Binding a nanobody to a Deinococcus DUF4177 protein

The nanobody covers a surface made of several strands, a helix and nearby loops on its target, a DUF4177 domain-containing protein from Deinococcus. Every structure and binding effect described here is a computational prediction, with nothing measured.

The target sequence is: MVTTEERLELVGGVWAYQDRLATAFNEISVLEQMGEEGWELTGFGPLVLSFRRPEDAALRTRWTYERQQGRFTQKLRQELEGAGWLYVGSWMGTYHYFKRPA

The starting nanobody, which is the first lead, is: QVQLQESGGGLVQPGGSLRLSCSASGSISRIDFMGWYRQALGKQRELVANIDSDGYPEYIDSVKGRFTISRDNAKNMVYLQMNSLKPEDTAVYFCNAFVDDEGTFYGNEDYWGQGTQVTVSS

Backbone model:
């Protein structure tokens, strides 16, 4: 499967970047909104989620997101990756973020 | 960068035992998980056992009670003791190290060894 990054490199496309303020209370809503608009989560830190998408709308994909709570294990990672999820990262050892093309 | 080298594979009879070893070198202080995966002919690679930096082990159900993972941090080694081996355990076994870059997207990374063949045949 050809990724969005691979497609942009083939055609010489350009990435747009955007940060959004978010907390544990509203970040699921932010992720859902941004994913519907083609924004791929690439990073996060205290109170911020960082995204990218192709500037050319024809190259965009929609993204879905999943946050898991609890202990991070390699069994959990294998289960979700086997279902097509991509592991993004964990926050404070408690929240574990995954993304998948819609 | 992390380099992994496996040893200890071989041919054994059903019911037999093997001990797999994996040495890690390079940027080993960043490793969050070490473990063993296996790939049987015609199948996808699957987790077998994992141990985190605190020494907490996990196993897939089919090997619980027969396999034991352990880690020697002083020697940068991880081991898989495989007892009561069955023909369905036949596979190439890969050592794995996973770096989980929490709180930043600097990069999550899997590192793999070359693999060692385990064959259980009567």
């Amino acid at each position: 499967m050809v990724t969005t990054e691979e497609r942009l490199e083939l055609v010489g496309g350009v990435w747009a970047y955007q940060d959004r303020l978010a907390t544990a209370f509203n970040e699921i809503s932010v992720l859902e909104q941004m994913g519907e608009e083609g924004w791929e989560l690439t990073g996060f830190g205290p109170l911020v989620l960082s995204f990218r998408r192709p500037e050319d709308a024809a190259l965009r994909t929609r993204w879905t997101y999943e946050r898991q709570q609890g202990r991070f294990t390699q069994k959990l990672r294998q289960e979700l990756e086997g279902a097509g999820w991509l592991y993004v990262g964990s926050w404070m050892g408690t929240y574990h973020y995954f993304k998948r093309p819609a | 960068q992390v380099q992994l080298q496996e040893s200890g594979g071989g041919l054994v009879q059903p019911g037999g035992s093997l001990r797999l070893s994996c040495s890690a070198s390079g940027s080993i202080s960043r490793i969050d998980f070490m473990g063993w995966y296996r790939q049987a002919l015609g199948k996808q690679r699957e987790l077998v056992a994992n141990i985190d930096s605190d020494g907490y082990p996990e196993y897939i159900d089919s090997v619980k009670g027969r396999f034991t993972i352990s880690r020697d941090n002083a020697k940068n080694m991880v081991y898989l003791q495989m007892n009561s081996l069955k023909p369905e355990d036949t596979a190439v076994y890969f050592c794995n190290a996973f770096v989980d870059d929490e709180g930043t997207f600097y990069g999550n990374e899997d590192y793999w060894g070359q693999g060692t063949q385990v064959t259980v045949s009567s």

Residues are numbered sequentially along each chain, without an antibody numbering scheme. All replacements are in the binder.

Do Phe33 to Asn, Asp100 to Gln, Asp101 to Leu and Phe105 to His give the target a stronger partner than the starting design? Yes, a stronger one is predicted, and it becomes the current lead. The binder shifts, and CDR3 position 105 trades the target's Thr42 and Val88 for Tyr17. Position 100 gives up its hydrogen bond to target Tyr87, while 101 still has no steady contact. In CDR1, Asn33 keeps target Phe72 but leaves Gln74, which gains a hydrogen bond from binder Asn50. No single replacement can take the credit.

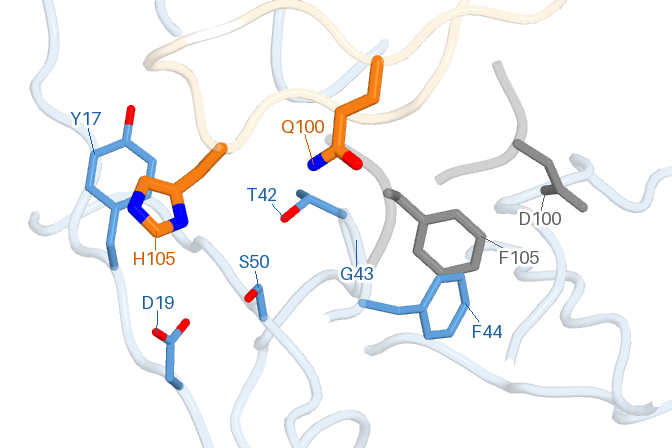
Phe105 to His and Asp100 to Gln near target Tyr17, Asp19, Thr42 and Gly43, with old side chains gray, new ones orange and target residues blue. Throughout, dashed lines are the polar contacts of just the one model drawn; only those that persist from model to model count as bonds in the text.

Is the Glu58 to Ala version a better binder than the current lead? No, it is predicted to be far poorer. Glu58 in CDR2 lies against target Thr73 and Gln74 and hydrogen bonds to the backbone of Gln74 and Lys75. Alanine's methyl group cannot make these bonds, which probably explains why the variant cannot be placed reliably.

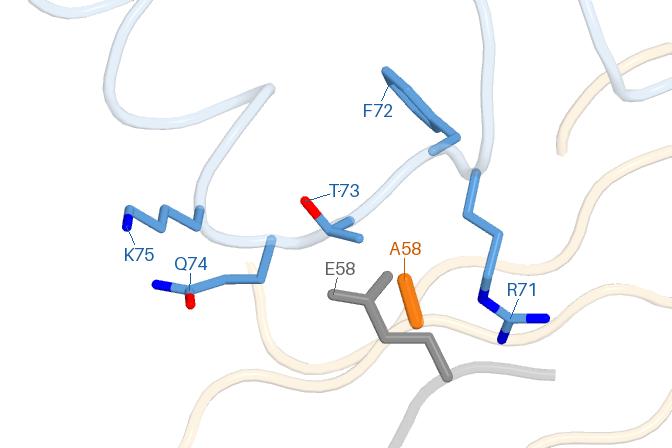
Glu58 to Ala beside target Thr73, Gln74 and Lys75.

Does Ser29 to Phe weaken or strengthen binding? Neither: predicted binding is about steady, and the lead keeps serine. Neither side chain at this CDR1 position makes lasting contact with the target, so the ring seems to have nothing to rest on.

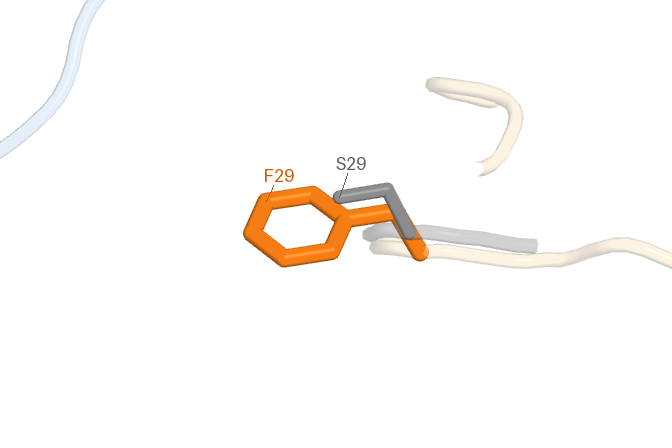
Ser29 to Phe, with no target residue near enough to be drawn.

Would Asp32 to Asn with Tyr106 to Trp give the target a stronger partner? No, a much weaker one is predicted. In the lead, Asp32 of CDR1 brushes target Tyr87, Gly89 and Ser90, and Tyr106 of CDR3 grazes target Thr42. The variant has no dependable binding geometry, and this round alone cannot say which replacement is responsible.

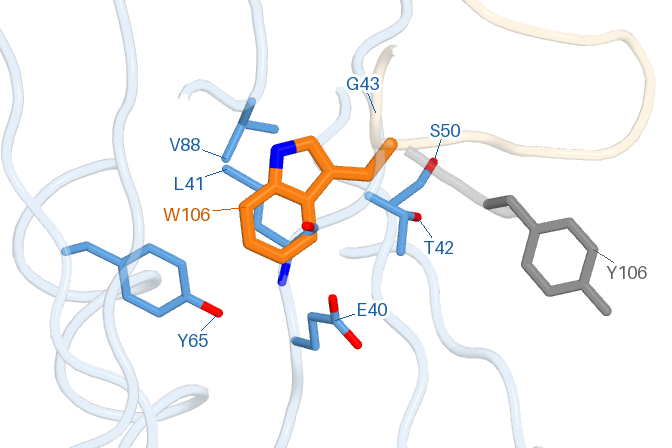
Tyr106 to Trp, overlaid on the lead's pose, near target Thr42, Gly43 and Ser50.

Is a version carrying Arg30 to Phe, Asp32 to Ile, Tyr56 to Glu and Asn96 to Asp a better binder? No, it is modelled as far poorer, and its placement is uncertain. It removes the CDR2 ring resting on target Arg71 and alters residues that lightly touch the target's Gln74, Tyr87, Gly89 and Ser90. The effects cannot be separated.

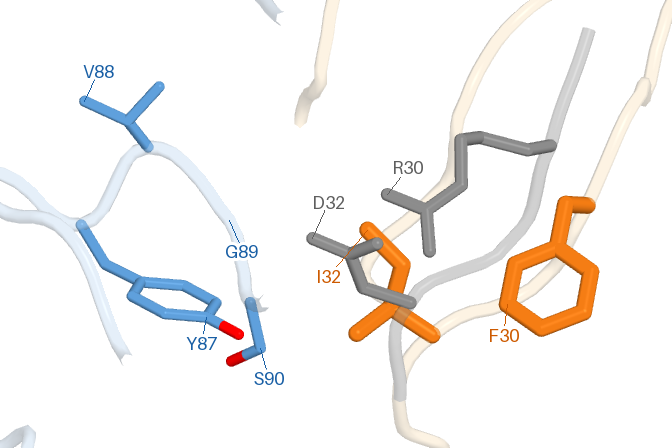
Asp32 to Ile and Arg30 to Phe beside target Tyr87 through Ser90.

Do Asp32 to Thr, His105 to Gln, Tyr106 to Gly and Gly107 to Asp weaken or strengthen binding? They weaken it in the prediction. None of the new residues holds a steady contact, so the packing on target Tyr17 disappears. The shifted binder regains a salt bridge from its Asp52 to target Arg71, but loses hydrogen bonds to target Gln74 and Val88, apparently a poor exchange.

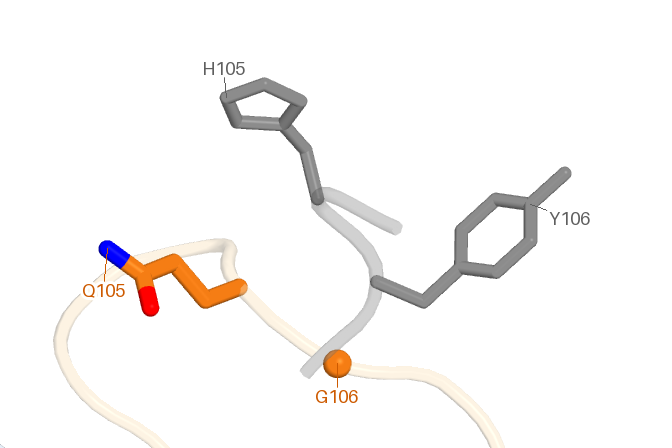
His105 to Gln and Tyr106 to Gly, with the old binder overlaid on the new pose and no target residue within drawing range.

Does Asp32 to Asn alone make a stronger partner than the current lead? No, it makes a far weaker predicted partner, which could account for the result of the fourth round. Asparagine still skims target Tyr87 and Ser90, while binder Phe98 loses its contact with target Val88. Since the shape is similar, the negative charge may matter, but these small contact changes do not explain so large a drop.

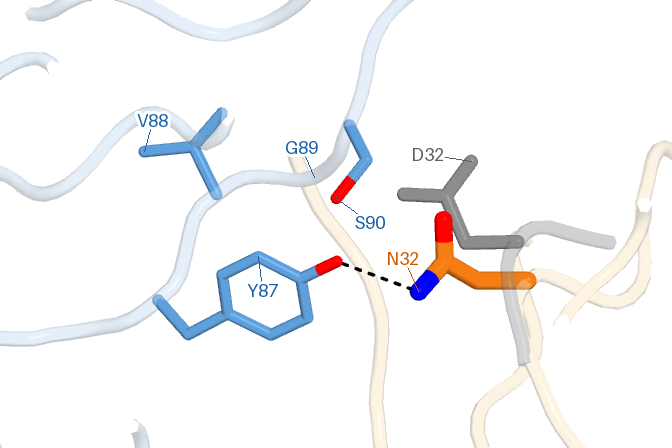
Asp32 to Asn beside target Tyr87, Val88, Gly89 and Ser90.

Is the binder better with Gly107 to Ala and Asp110 to Glu? No, it is predicted to be poorer. The longer acid in CDR3 keeps the salt bridge to target Arg77, and Ala107 just reaches target Thr42 and Gly43. The binder moves, however: its Tyr106 gains packing on target Phe44 and Gly45, but its Glu58 loses the bond to target Lys75 and its Phe98 leaves target Val88. Those losses may outweigh the gains.

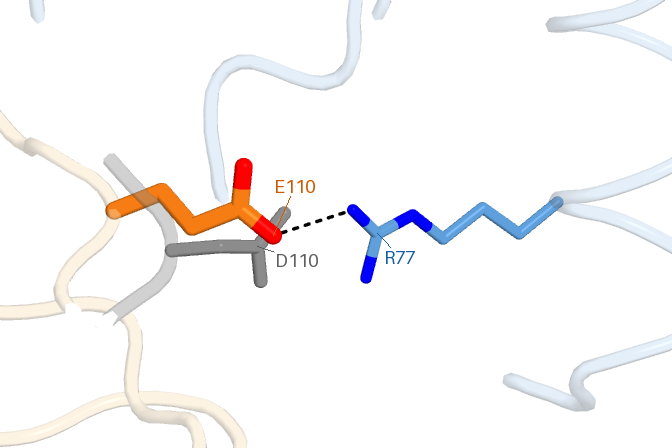
Asp110 to Glu beside target Arg77.

Does Glu58 to Asp weaken or strengthen binding? It greatly weakens predicted binding, and no trustworthy pose emerges. Aspartate keeps the charge but is one carbon shorter. Together with the alanine result, this suggests that the carboxylate needs glutamate's length to reach the target backbone at Gln74 and Lys75, where the helix begins.

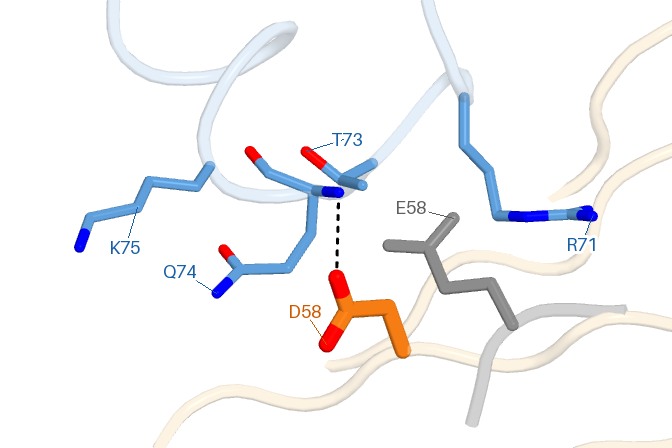
Glu58 to Asp near target Arg71, Thr73, Gln74 and Lys75.

Would Asn50 to Arg offer the target a stronger partner? No, a far weaker one is expected. Asn50 in CDR2 sits against target Gln74 and hydrogen bonds to it. A long, charged arginine may not fit there, although the variant's structure is too uncertain to show a clash.

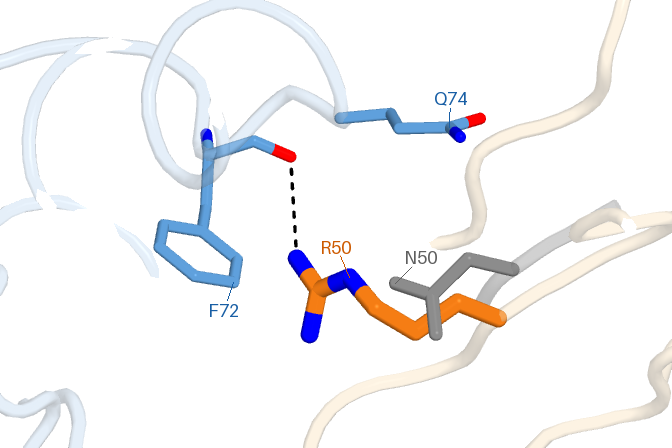
Asn50 to Arg beside target Phe72 and Gln74.

Do Asn33 to Trp, Asn50 to Val, Tyr56 to Gln and His105 to Val make a better binder? No, the computed result is a poorer one. In a different pose, Trp33 lies on target Thr73, Gln74 and Arg77, and Val105 meets target Thr42 and Gly43 in place of Tyr17. Position 33 gains a hydrogen bond to target Gln74 as position 50 loses one, and Gln56 lets go of target Arg71. The new contacts apparently do not make up for the old.

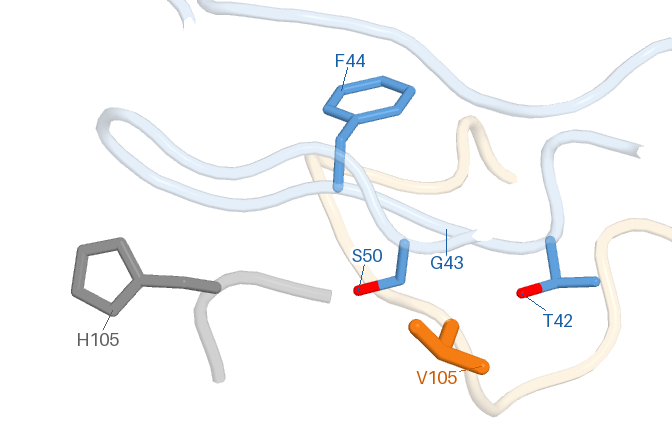
His105 to Val near target Thr42, Gly43 and Phe44, with the old binder overlaid on the new pose.

Do Tyr106 to Trp and Gly107 to Val weaken or strengthen binding? They strengthen it in the prediction, and both join the current lead. Where tyrosine only grazed the surface, Trp106 lies across target Gly43, Phe44, Gly45 and Ser50, and its backbone hydrogen bonds to target Thr42, Gly43 and Ser50. Binder Asn108 also pairs its backbone with that of target Thr42. The target's glycines plausibly leave room for a broad ring. Val107 hardly meets the target but may favor a strand-like shape, so the credit stays with the pair.

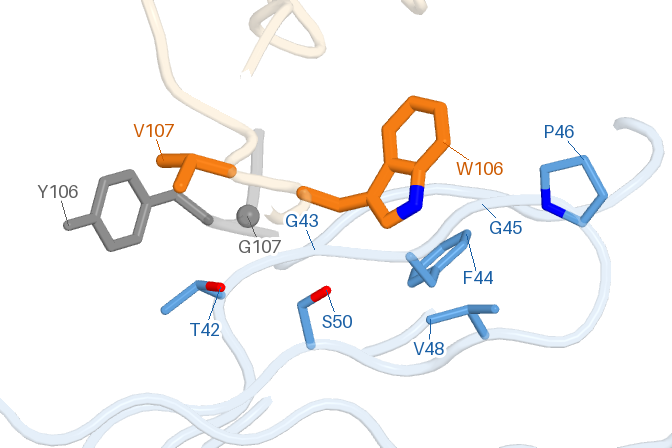
Tyr106 to Trp and Gly107 to Val near target Thr42 through Pro46 and Ser50, with the old binder overlaid on the new pose.

Does Phe98 to Asn give the target a stronger partner than this new lead? No, a much weaker one is predicted, with no convincing pose. The CDR3 ring of Phe98 nestles against target Arg77, Tyr87 and Val88. A small, polar asparagine probably cannot fill that space.

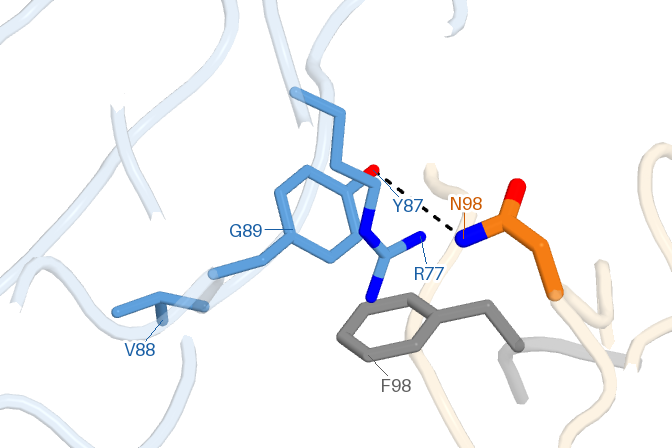
Phe98 to Asn among target Arg77, Tyr87, Val88 and Gly89.

Is the Ser29 to Phe version of the current lead a better binder? Yes, it is predicted to be better, and the replacement is kept. Serine has no steady contact, whereas Phe29 rests on target Pro46, a favorable kind of pairing between rings. Binder Asn108 also gains contact with target Gly43. The same replacement was neutral earlier, so the intervening CDR3 changes probably bring the proline within reach.

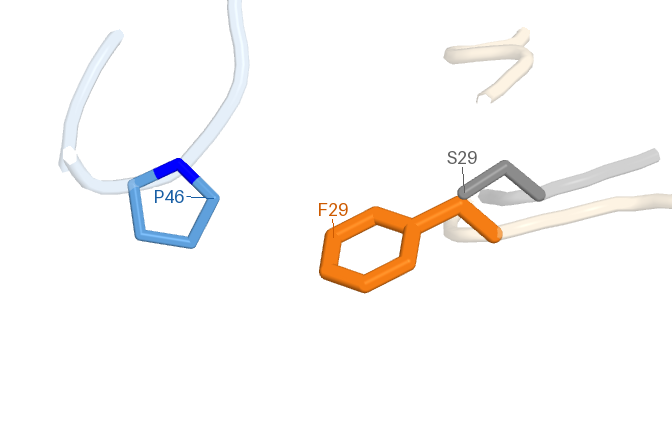
Ser29 to Phe beside target Pro46.

Does Phe29 to Tyr weaken or strengthen binding? Neither: modelled binding stays about the same, and the lead retains phenylalanine. Both rings cover target Pro46, so the hydroxyl seems to add little.

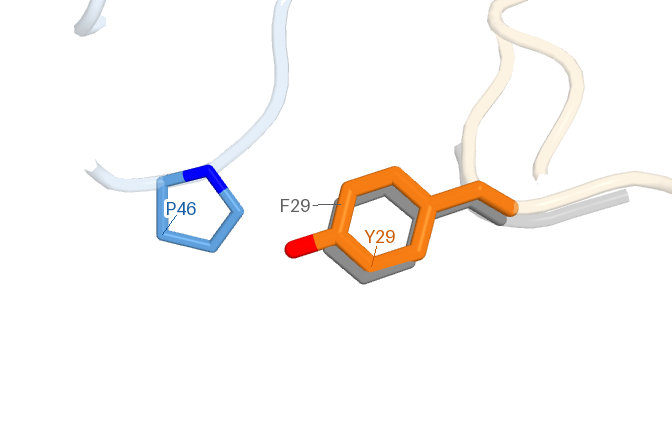
Phe29 to Tyr beside target Pro46.

Would Phe98 to Asp with Val107 to Thr make a stronger partner? No, the predicted partner is far weaker. Asp98 forms a salt bridge with target Arg77 but abandons the target's Tyr87, Val88 and Gly89. Thr107 settles on target Gly43, while the shifted binder loses packing on target Pro46, Phe72 and Gln74. Given the asparagine result at 98, the missing ring is the likelier cause.

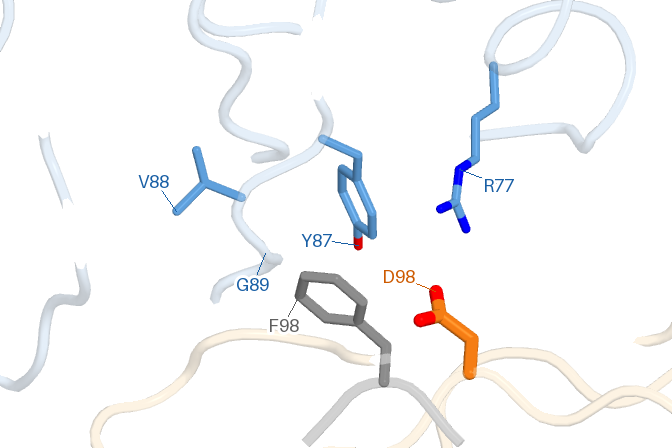
Phe98 to Asp among target Arg77, Tyr87, Val88 and Gly89.

Is the binder better with Trp106 to Ile and Asn108 to Trp? No, it is predicted to be much poorer. Ile106 keeps the backbone hydrogen bonds but falls short of target Gly45, Pro46 and Val48, which the lead's tryptophan covers. Trp108 bonds to the target backbone at Phe44 instead of Val88, and binder Phe29 and Phe98 lose target Pro46 and Arg77, respectively. Backbone pairing alone appears insufficient.

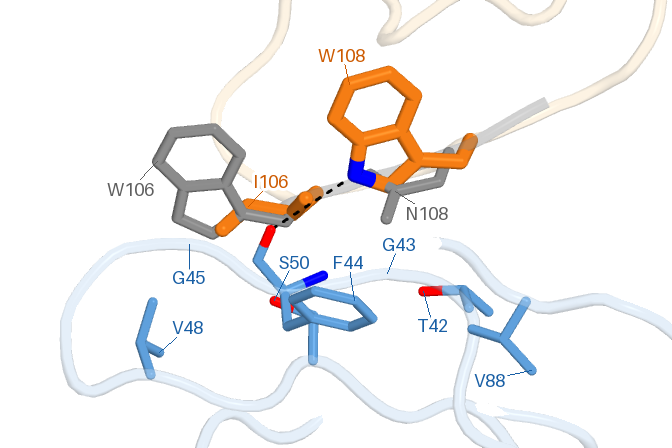
Trp106 to Ile and Asn108 to Trp near target Thr42 through Gly45, Val48 and Val88.

Do Tyr56 to Pro and Val107 to Pro weaken or strengthen binding? They weaken predicted binding sharply. Pro56 still meets target Arg71 and Pro107 still grazes target Thr42, but the backbone of binder Trp106 loses its bond to that threonine. Binder Phe29 leaves target Pro46, and framework Tyr37 loses a hydrogen bond to target Gln74. Proline restricts the backbone, so either replacement may distort its loop.

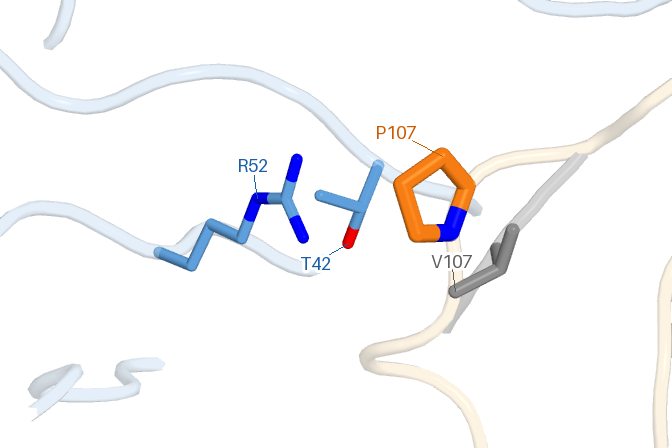
Val107 to Pro near target Thr42 and Arg52, with the old binder overlaid on the new pose.

The best design comes from the fourteenth round and is predicted to bind far better than the start. It carries Ser29 to Phe, Phe33 to Asn, Asp100 to Gln, Asp101 to Leu, Phe105 to His, Tyr106 to Trp and Gly107 to Val.

Its sequence is: QVQLQESGGGLVQPGGSLRLSCSASGSIFRIDNMGWYRQALGKQRELVANIDSDGYPEYIDSVKGRFTISRDNAKNMVYLQMNSLKPEDTAVYFCNAFVQLEGTHWVNEDYWGQGTQVTVSS

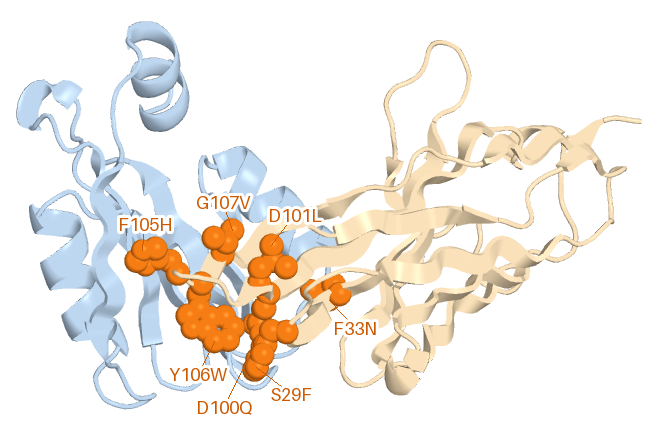
The whole final complex, with the target pale blue, the binder pale orange and side chains that differ from the start shown as orange spheres.

Around the target's helix, the predictions favor a binder with glutamate at 58 to reach the backbone, a compact hydrogen-bonding asparagine at 50, and phenylalanine at 98 between target Arg77 and the Tyr87 strand. Along the target's Thr42 to Pro46 stretch, they favor binder Trp106 paired with Val107 and, with that pair present, phenylalanine or tyrosine at 29. They also favor keeping binder Asp32, for reasons the contacts leave unclear.

Other contacts in the best design are never tested singly: binder Asn33 and Tyr56 rest on target Phe72 and Arg71, binder His105 meets target Tyr17 and Asp19, binder Asn108 bonds to the target backbone, and binder Asp110 pairs with target Arg77. The predictions argue against shortening position 58, neutralizing 32, putting arginine at 50 or trading the ring at 98 for a small polar group. Less directly, they discourage a smaller side chain at 106 together with a bulky one at 108, and prolines at 56 and 107 together.